The target was serine/threonine-protein phosphatase 1, an enzyme that removes phosphate groups from proteins.

Target sequence: MLQTLRKLINRKETASGSVRAIVPEGQRAYAVGDIHGRRDLFEALMMAIEQDDAAAPPAETTVVLLGDLVDRGPDSAGVIALARDWQARRKVAILAGNHEEMFLNSLSDKETMRHFLRHGGRETILSYGLDRRKYENASLEETMELMRQAVPAEDIAFIESFEDMYAIGDYLFVHAGIEPGIPLEEQKPRSLRWIREPFLSHAAPHGHVVVHGHTIRDDPEDRGNRIGIDTGAYVSGRLTALVLEGDRRRYIEAVEENGQVSTRHSPANSAPHLVSA

The starting design was a 72-residue minibinder with three helices: MVDIDKLTGAELSALAAEYRQAQFEIHRRAARAKGGSDEHALIALYNDMDSDNYSLALFDEAIQELAERRRQ

Predicted structure:
Amino acid sequence: MLQTLRKLINRKETASGSVRAIVPEGQRAYAVGDIHGRRDLFEALMMAIEQDDAAAPPAETTVVLLGDLVDRGPDSAGVIALARDWQARRKVAILAGNHEEMFLNSLSDKETMRHFLRHGGRETILSYGLDRRKYENASLEETMELMRQAVPAEDIAFIESFEDMYAIGDYLFVHAGIEPGIPLEEQKPRSLRWIREPFLSHAAPHGHVVVHGHTIRDDPEDRGNRIGIDTGAYVSGRLTALVLEGDRRRYIEAVEENGQVSTRHSPANSAPHLVSA
Amino acid sequence: MVDIDKLTGAELSALAAEYRQAQFEIHRRAARAKGGSDEHALIALYNDMDSDNYSLALFDEAIQELAERRRQ
């Protein structure tokens, strides 16, 4: 009787054009926003995620890194190494951001290298142990050669393996977003890594709740049809994970204040209803 | 006319930093008018720089102009 009532209530909400996004029974997901070379924040958040998962009921756990692991911050090479080691130990899906696109293309395209250096790629190259004086005196083409020599082939192959999107239950994970109204199989990789509008202002359901980074906000932004979790790790010292289990959402944050990194947790909330078209 | 393809890493980094500082000041004034902080200005700056609509040609023109001013 009670279980039947719950099924009818849930079906009624679905029939009204509102749906609670769910992660399948027995699964748990952790999505991590843009890291940008902040190995200190990433390491703290990784440890907090492992502790959270170990303390929770057993589940099939997936971690999703939303991309932009590199650039701006001081230790992009360390972030890449940490991500690879984590993926070897558990299920970690890693998405390509616009900064990984620039990283890879800059190895062979001079125009892209110019943009890479302007967008924080200098810090990425130097994190691979490049002699600072060699960098400072290098032309653009010489910098490309220095980068090709300094970045291990293993790291290039690892970054090349990053995915464009990932799905778990009713959730779709992408770096930036999707073009509204376009089938997922027709989405362009560049849109997935770069889009802001019309994705950000789109109010109608996407068929999934889209979890994304790329666009920086003060706090996580839950708009019903999308959840933005780029809280500006490089800018503000806050790196955010979204925790998804059943129809519940909560956050774990790694926060730097005065050189000290700590972690904090939010209480669990039920997923909001999607807005009807 | 300065050939931006011949700039060194140090020269390009210095010009890019000068450009970012000028853009930050614009965003800081806008943020302060709304009661916001320097952090809000930095967020706006980085969101602008990573926009798909951000013209690479306009950025290159700004770097060219800054480089020319330094040589005068």

The site combined a basic stretch (Arg114, His115, Arg118, His119), the neighbouring Glu136 to Leu140 segment, a polar cluster (Asp68, Arg72, His99) and a partly hydrophobic surface (Trp194, Arg196, Ile216, Tyr234, Val235). All structures and binding outcomes described here were computed, and none was measured. Each candidate was compared with the working design, the best sequence up to that point.

## Candidate 1: D52P

Binder Asp52, in the loop between helices 2 and 3, formed a salt bridge with target Arg190 and rested against Trp194. With D52P, the candidate was a comparable predicted binder and was not kept. Proline retained the Trp194 contact without the salt bridge, and contacts near the binder's N-terminus also lapsed, at no evident net cost.

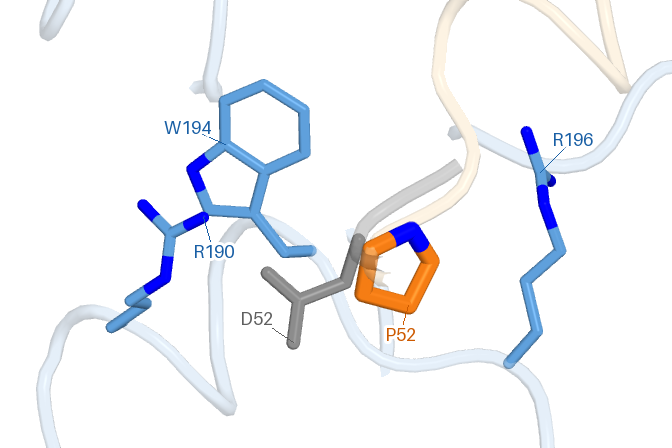
D52P beside target Arg190, Trp194 and Arg196, with the old side chain gray, the new one orange and target residues blue. The close-ups each come from a single predicted structure, whose polar contacts are dashed; some don't hold up in repeat predictions, and the text doesn't count them.

## Candidate 2: Y46Q

Y46Q replaced a helix 2 tyrosine that lay against target Arg72, Tyr234 and Val235. The result, a far poorer predicted binder, was discarded. It could not be placed reliably on the target, so no contacts were available to explain the drop.

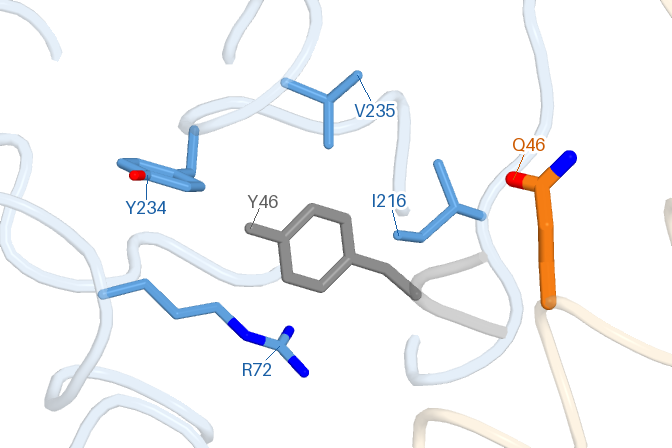
Y46Q laid onto the earlier design's pose, near target Arg72, Tyr234 and Val235.

## Candidate 3: L56R/F59Y

In binder helix 3, Leu56 touched target His115 and Phe59 touched Arg118. L56R/F59Y gave a better predicted binder, which became the working design. Both contacts persisted, and Arg56 added a hydrogen bond to His115 despite nearing the target's like-charged Arg190. Binder Asp5 and Gly9 also gained backbone hydrogen bonds. The added bonding may have helped, but neither substitution was tested alone.

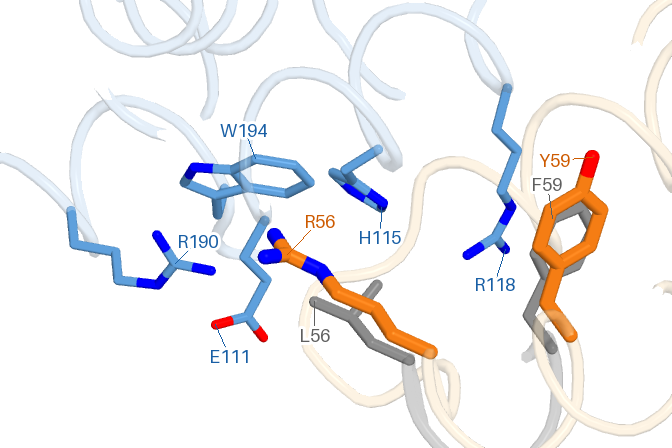
L56R/F59Y with target His115, Arg118 and Arg190.

## Candidate 4: D52P

D52P was applied to the new working design, where Asp52 still met target Arg190 and Trp194. This time the candidate was a better predicted binder and was carried forward. Pro52 lay against both Trp194 and Arg196, binder Arg56 no longer sat near Arg190, and binder Asp60 gained a hydrogen bond to target His115. Proline restricts the backbone and may have favored a loop shape that suited the altered helix 3.

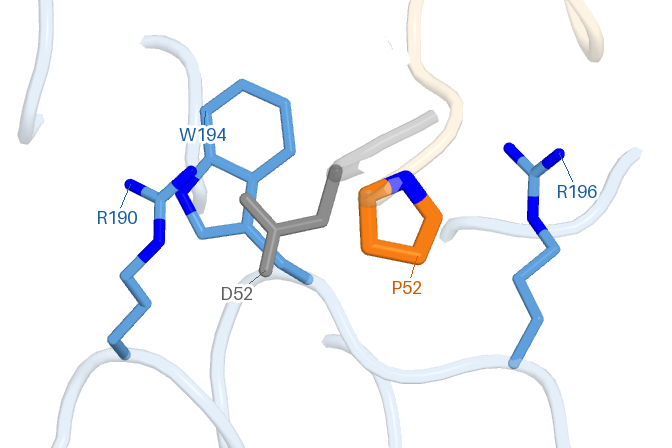
D52P with target Arg190, Trp194 and Arg196.

## Candidate 5: R20D

R20D reversed the charge of a helix 1 residue that had no consistent contact with the target. A better predicted binder resulted, and it became the working design. Asp20 formed a salt bridge with target Arg118, against which binder Tyr19 now also settled. Replacing a positive charge with a negative one probably suited this basic stretch.

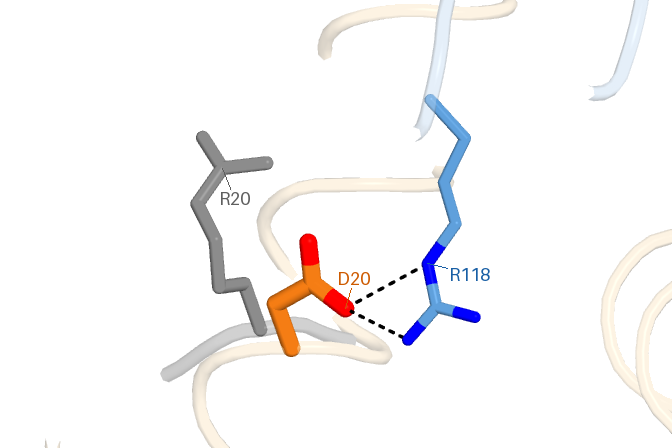
R20D with target Arg118.

## Candidate 6: D50H/Y59Q

Binder Asp50, in helix 2, formed a salt bridge with target Arg72 and hydrogen-bonded to His99, while Tyr59 leaned on target His115 and Arg118. D50H/Y59Q was a far poorer predicted binder and was dropped. His50 instead touched target Met102, His119 and Trp194, and Gln59 hydrogen-bonded to Arg118 and His119. The lost salt bridge, the lost aromatic packing or both could have been responsible.

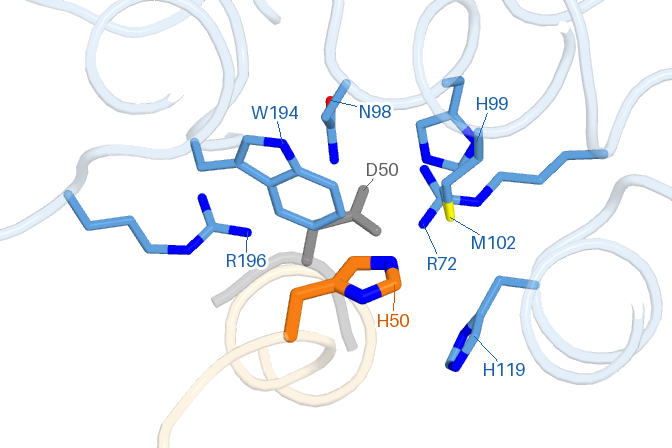
D50H among target Arg72, His99, Met102, His119 and Trp194.

## Candidate 7: A10H

Ala10, in binder helix 1, met target Glu136 through packing and a backbone-to-backbone hydrogen bond. A10H made neither a better nor a poorer predicted binder, and alanine stayed. Histidine reproduced both contacts, suggesting that the backbone mattered more here than the side chain.

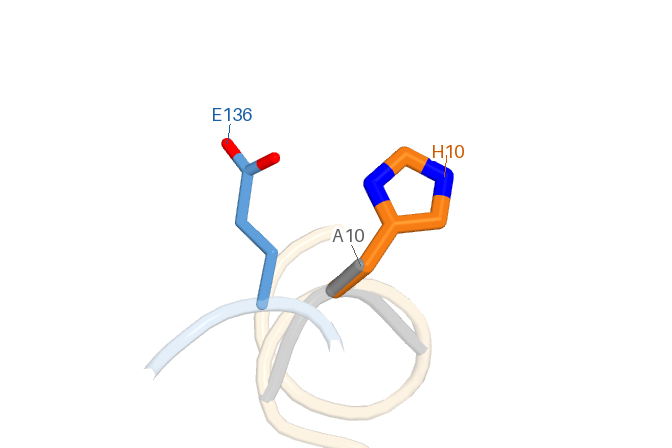
A10H with target Glu136.

## Candidate 8: Y46S

Y46S removed the binder ring that contacted target Arg72, Tyr234 and Val235. The candidate was about as good a predicted binder as the working design, which was retained. Ser46 hydrogen-bonded to Tyr234, perhaps offsetting the lost packing. The ring thus appeared dispensable here, and the contrast with Y46Q could reflect either the side chain or the substitutions adopted in between.

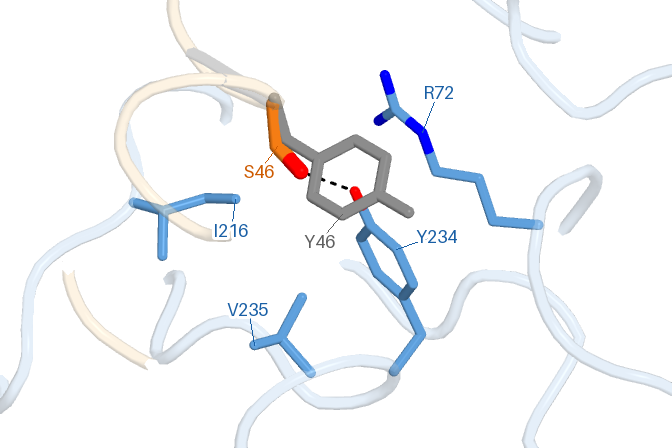
Y46S with target Arg72, Tyr234 and Val235.

## Candidate 9: G9F/P52I

Gly9, at the start of binder helix 1, made backbone hydrogen bonds to target Glu136 and Ala138, and Pro52 touched target Trp194 and Arg196. G9F/P52I produced a much poorer predicted binder and was rejected. No dependable bound structure emerged. Phenylalanine may have crowded the close backbone approach, or isoleucine may have changed the loop, but their effects could not be separated.

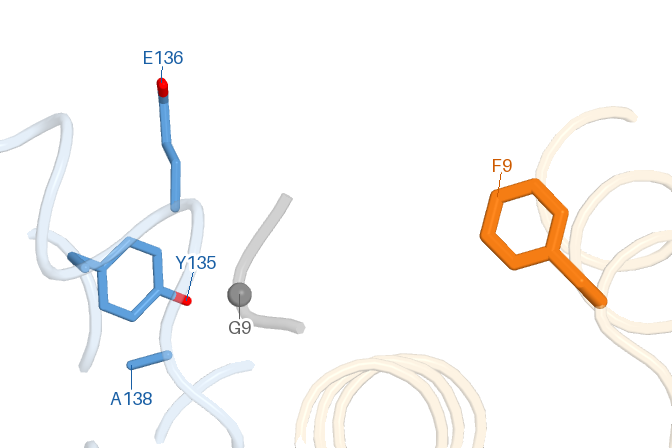
G9F laid onto the earlier design's pose, near target Tyr135, Glu136 and Ala138.

## Candidate 10: D50A/S51P

Binder Asp50 engaged target Arg72, His99 and His214, whereas the adjacent loop residue Ser51 only grazed Trp194 and Arg196. As a predicted binder, D50A/S51P was poorer, and it was set aside. Both new residues touched only Trp194, and binder Pro52 lost its packing. Removal of the acid, distortion by consecutive prolines or both may explain the decline.

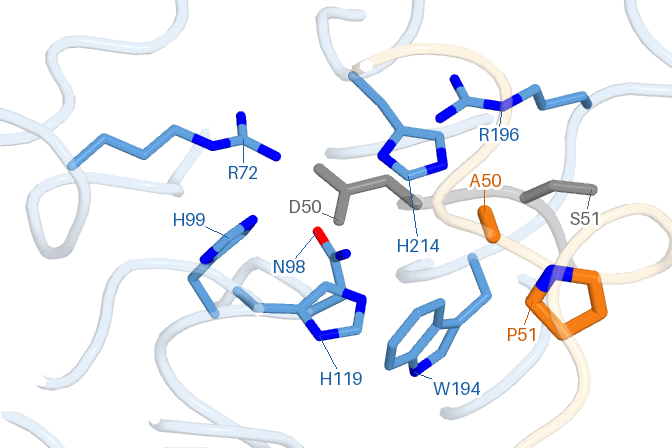
D50A/S51P with target Arg72, His99, Trp194, Arg196 and His214.

## Candidate 11: E39Q

Glu39, in binder helix 2, touched target Val235 and Ser236 and lay near the like-charged Asp218. E39Q yielded a similar predicted binder and was not adopted. Glutamine removed the charge conflict but kept only the Ser236 contact, so any relief was probably small or offset.

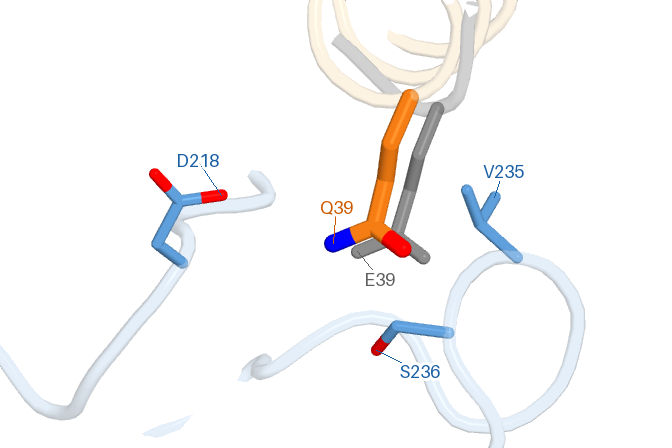
E39Q with target Asp218, Val235 and Ser236.

## Candidate 12: E39Q/Y59F

E39Q/Y59F again neutralized Glu39 near target Asp218 and also removed the hydroxyl from Tyr59, which lay against target His115 and Arg118. The pair gave a comparable predicted binder, leaving the working design unchanged. Gln39 touched target Ser236, and Phe59 kept both ring contacts. The hydroxyl therefore seemed unimportant, pointing indirectly to L56R as the likelier contributor in candidate 3.

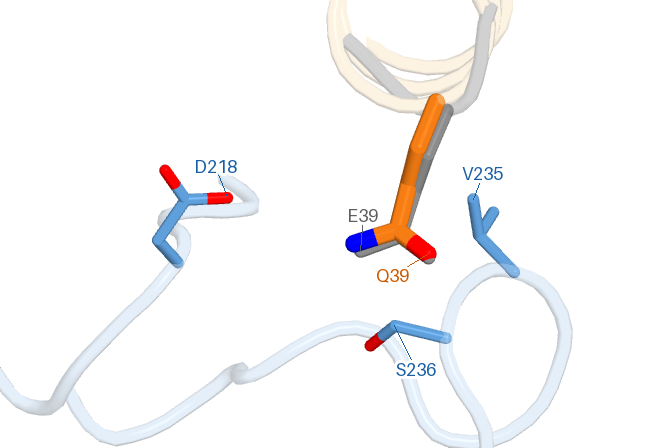
E39Q, from E39Q/Y59F, with target Asp218, Val235 and Ser236.

## Candidate 13: K6L

Lys6, in the binder's N-terminal loop, had no stable partner on the target. K6L was a roughly equivalent predicted binder and was not kept. Leucine merely brushed target Ser139, probably burying too little surface to matter.

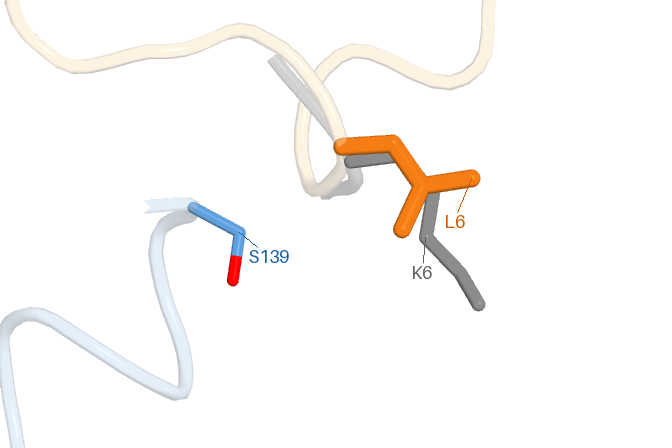
K6L with target Ser139.

## Candidate 14: N47Q

Asn47, in binder helix 2, packed against target Arg196 and Ile216 and made hydrogen bonds involving backbone atoms with both. Lengthening it through N47Q gave no better or poorer a predicted binder, so asparagine remained. Gln47 preserved these contacts and added a side-chain hydrogen bond to Arg196, whose benefit may have been cancelled by the cost of ordering a longer side chain.

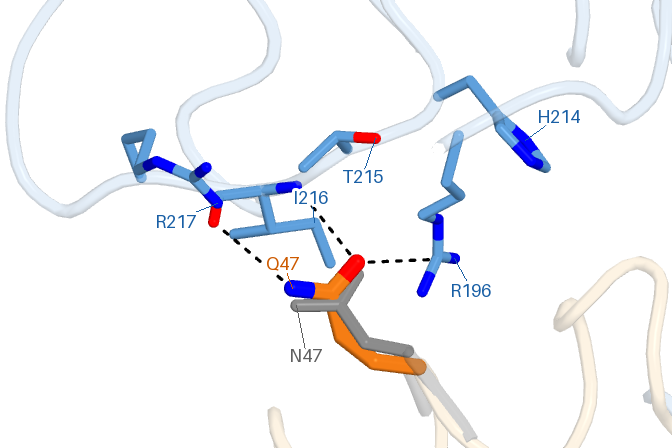
N47Q with target Arg196 and Ile216.

## Candidate 15: E39Q/D60N

E39Q/D60N neutralized two binder acids: Glu39 near target Asp218, and Asp60 in helix 3, which paired with target Arg114, hydrogen-bonded to His115 and sat near Glu111. The candidate was a similar predicted binder and was not adopted. Gln39 touched target Ser236, while Asn60 hydrogen-bonded to Glu111, Arg114 and His115. Reduced repulsion and new hydrogen bonds plausibly balanced the lost salt bridge.

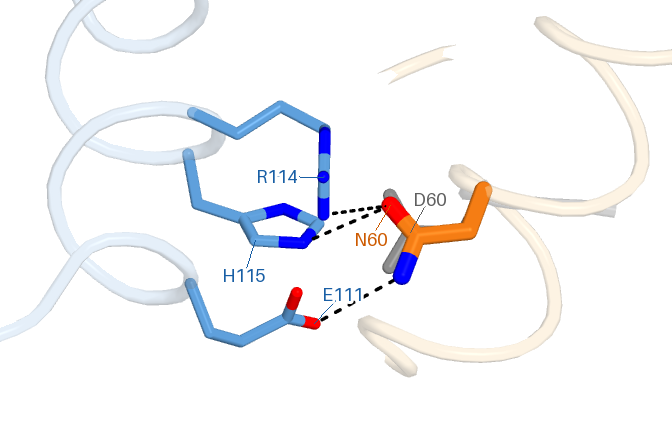
D60N with target Glu111, Arg114 and His115.

## Final design and the target's preferences

Candidate 5, carrying R20D/D52P/L56R/F59Y, was the best of the series. It was a far better predicted binder than the start, with a confidently modelled interface.

Final sequence: MVDIDKLTGAELSALAAEYDQAQFEIHRRAARAKGGSDEHALIALYNDMDSPNYSRALYDEAIQELAERRRQ

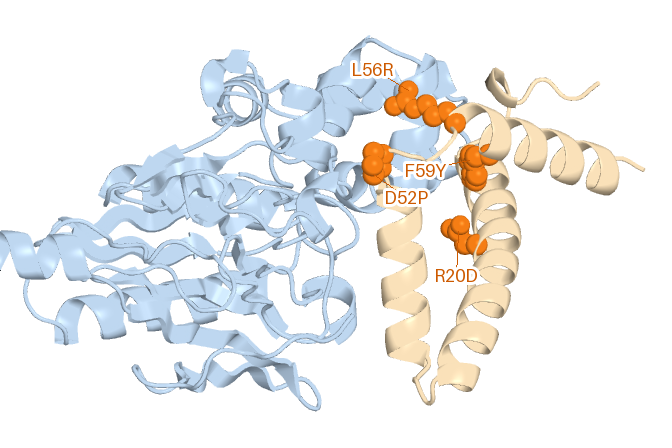
The final complex, with the target pale blue, the binder pale orange and side chains that differ from the start as orange spheres.

The predictions favored a binder with an acid at position 20 facing target Arg118 and, once helix 3 carried L56R/F59Y, proline at 52 against target Trp194 and Arg196. Arginine at 56, which ultimately paired with target Glu111, was favored alongside either aromatic ring tested at 59. Glycine at 9 and aspartate at 50, the partner of target Arg72 and His99, also appeared to carry the interface, although that evidence came from paired substitutions.

Binder positions 6, 10, 39, 47 and 60 tolerated the replacements tried without predicted gain, and position 46 accepted tyrosine or serine. The changes to avoid, according to the predictions, were G9F/P52I, D50H/Y59Q, D50A/S51P and, at least in the starting design, Y46Q.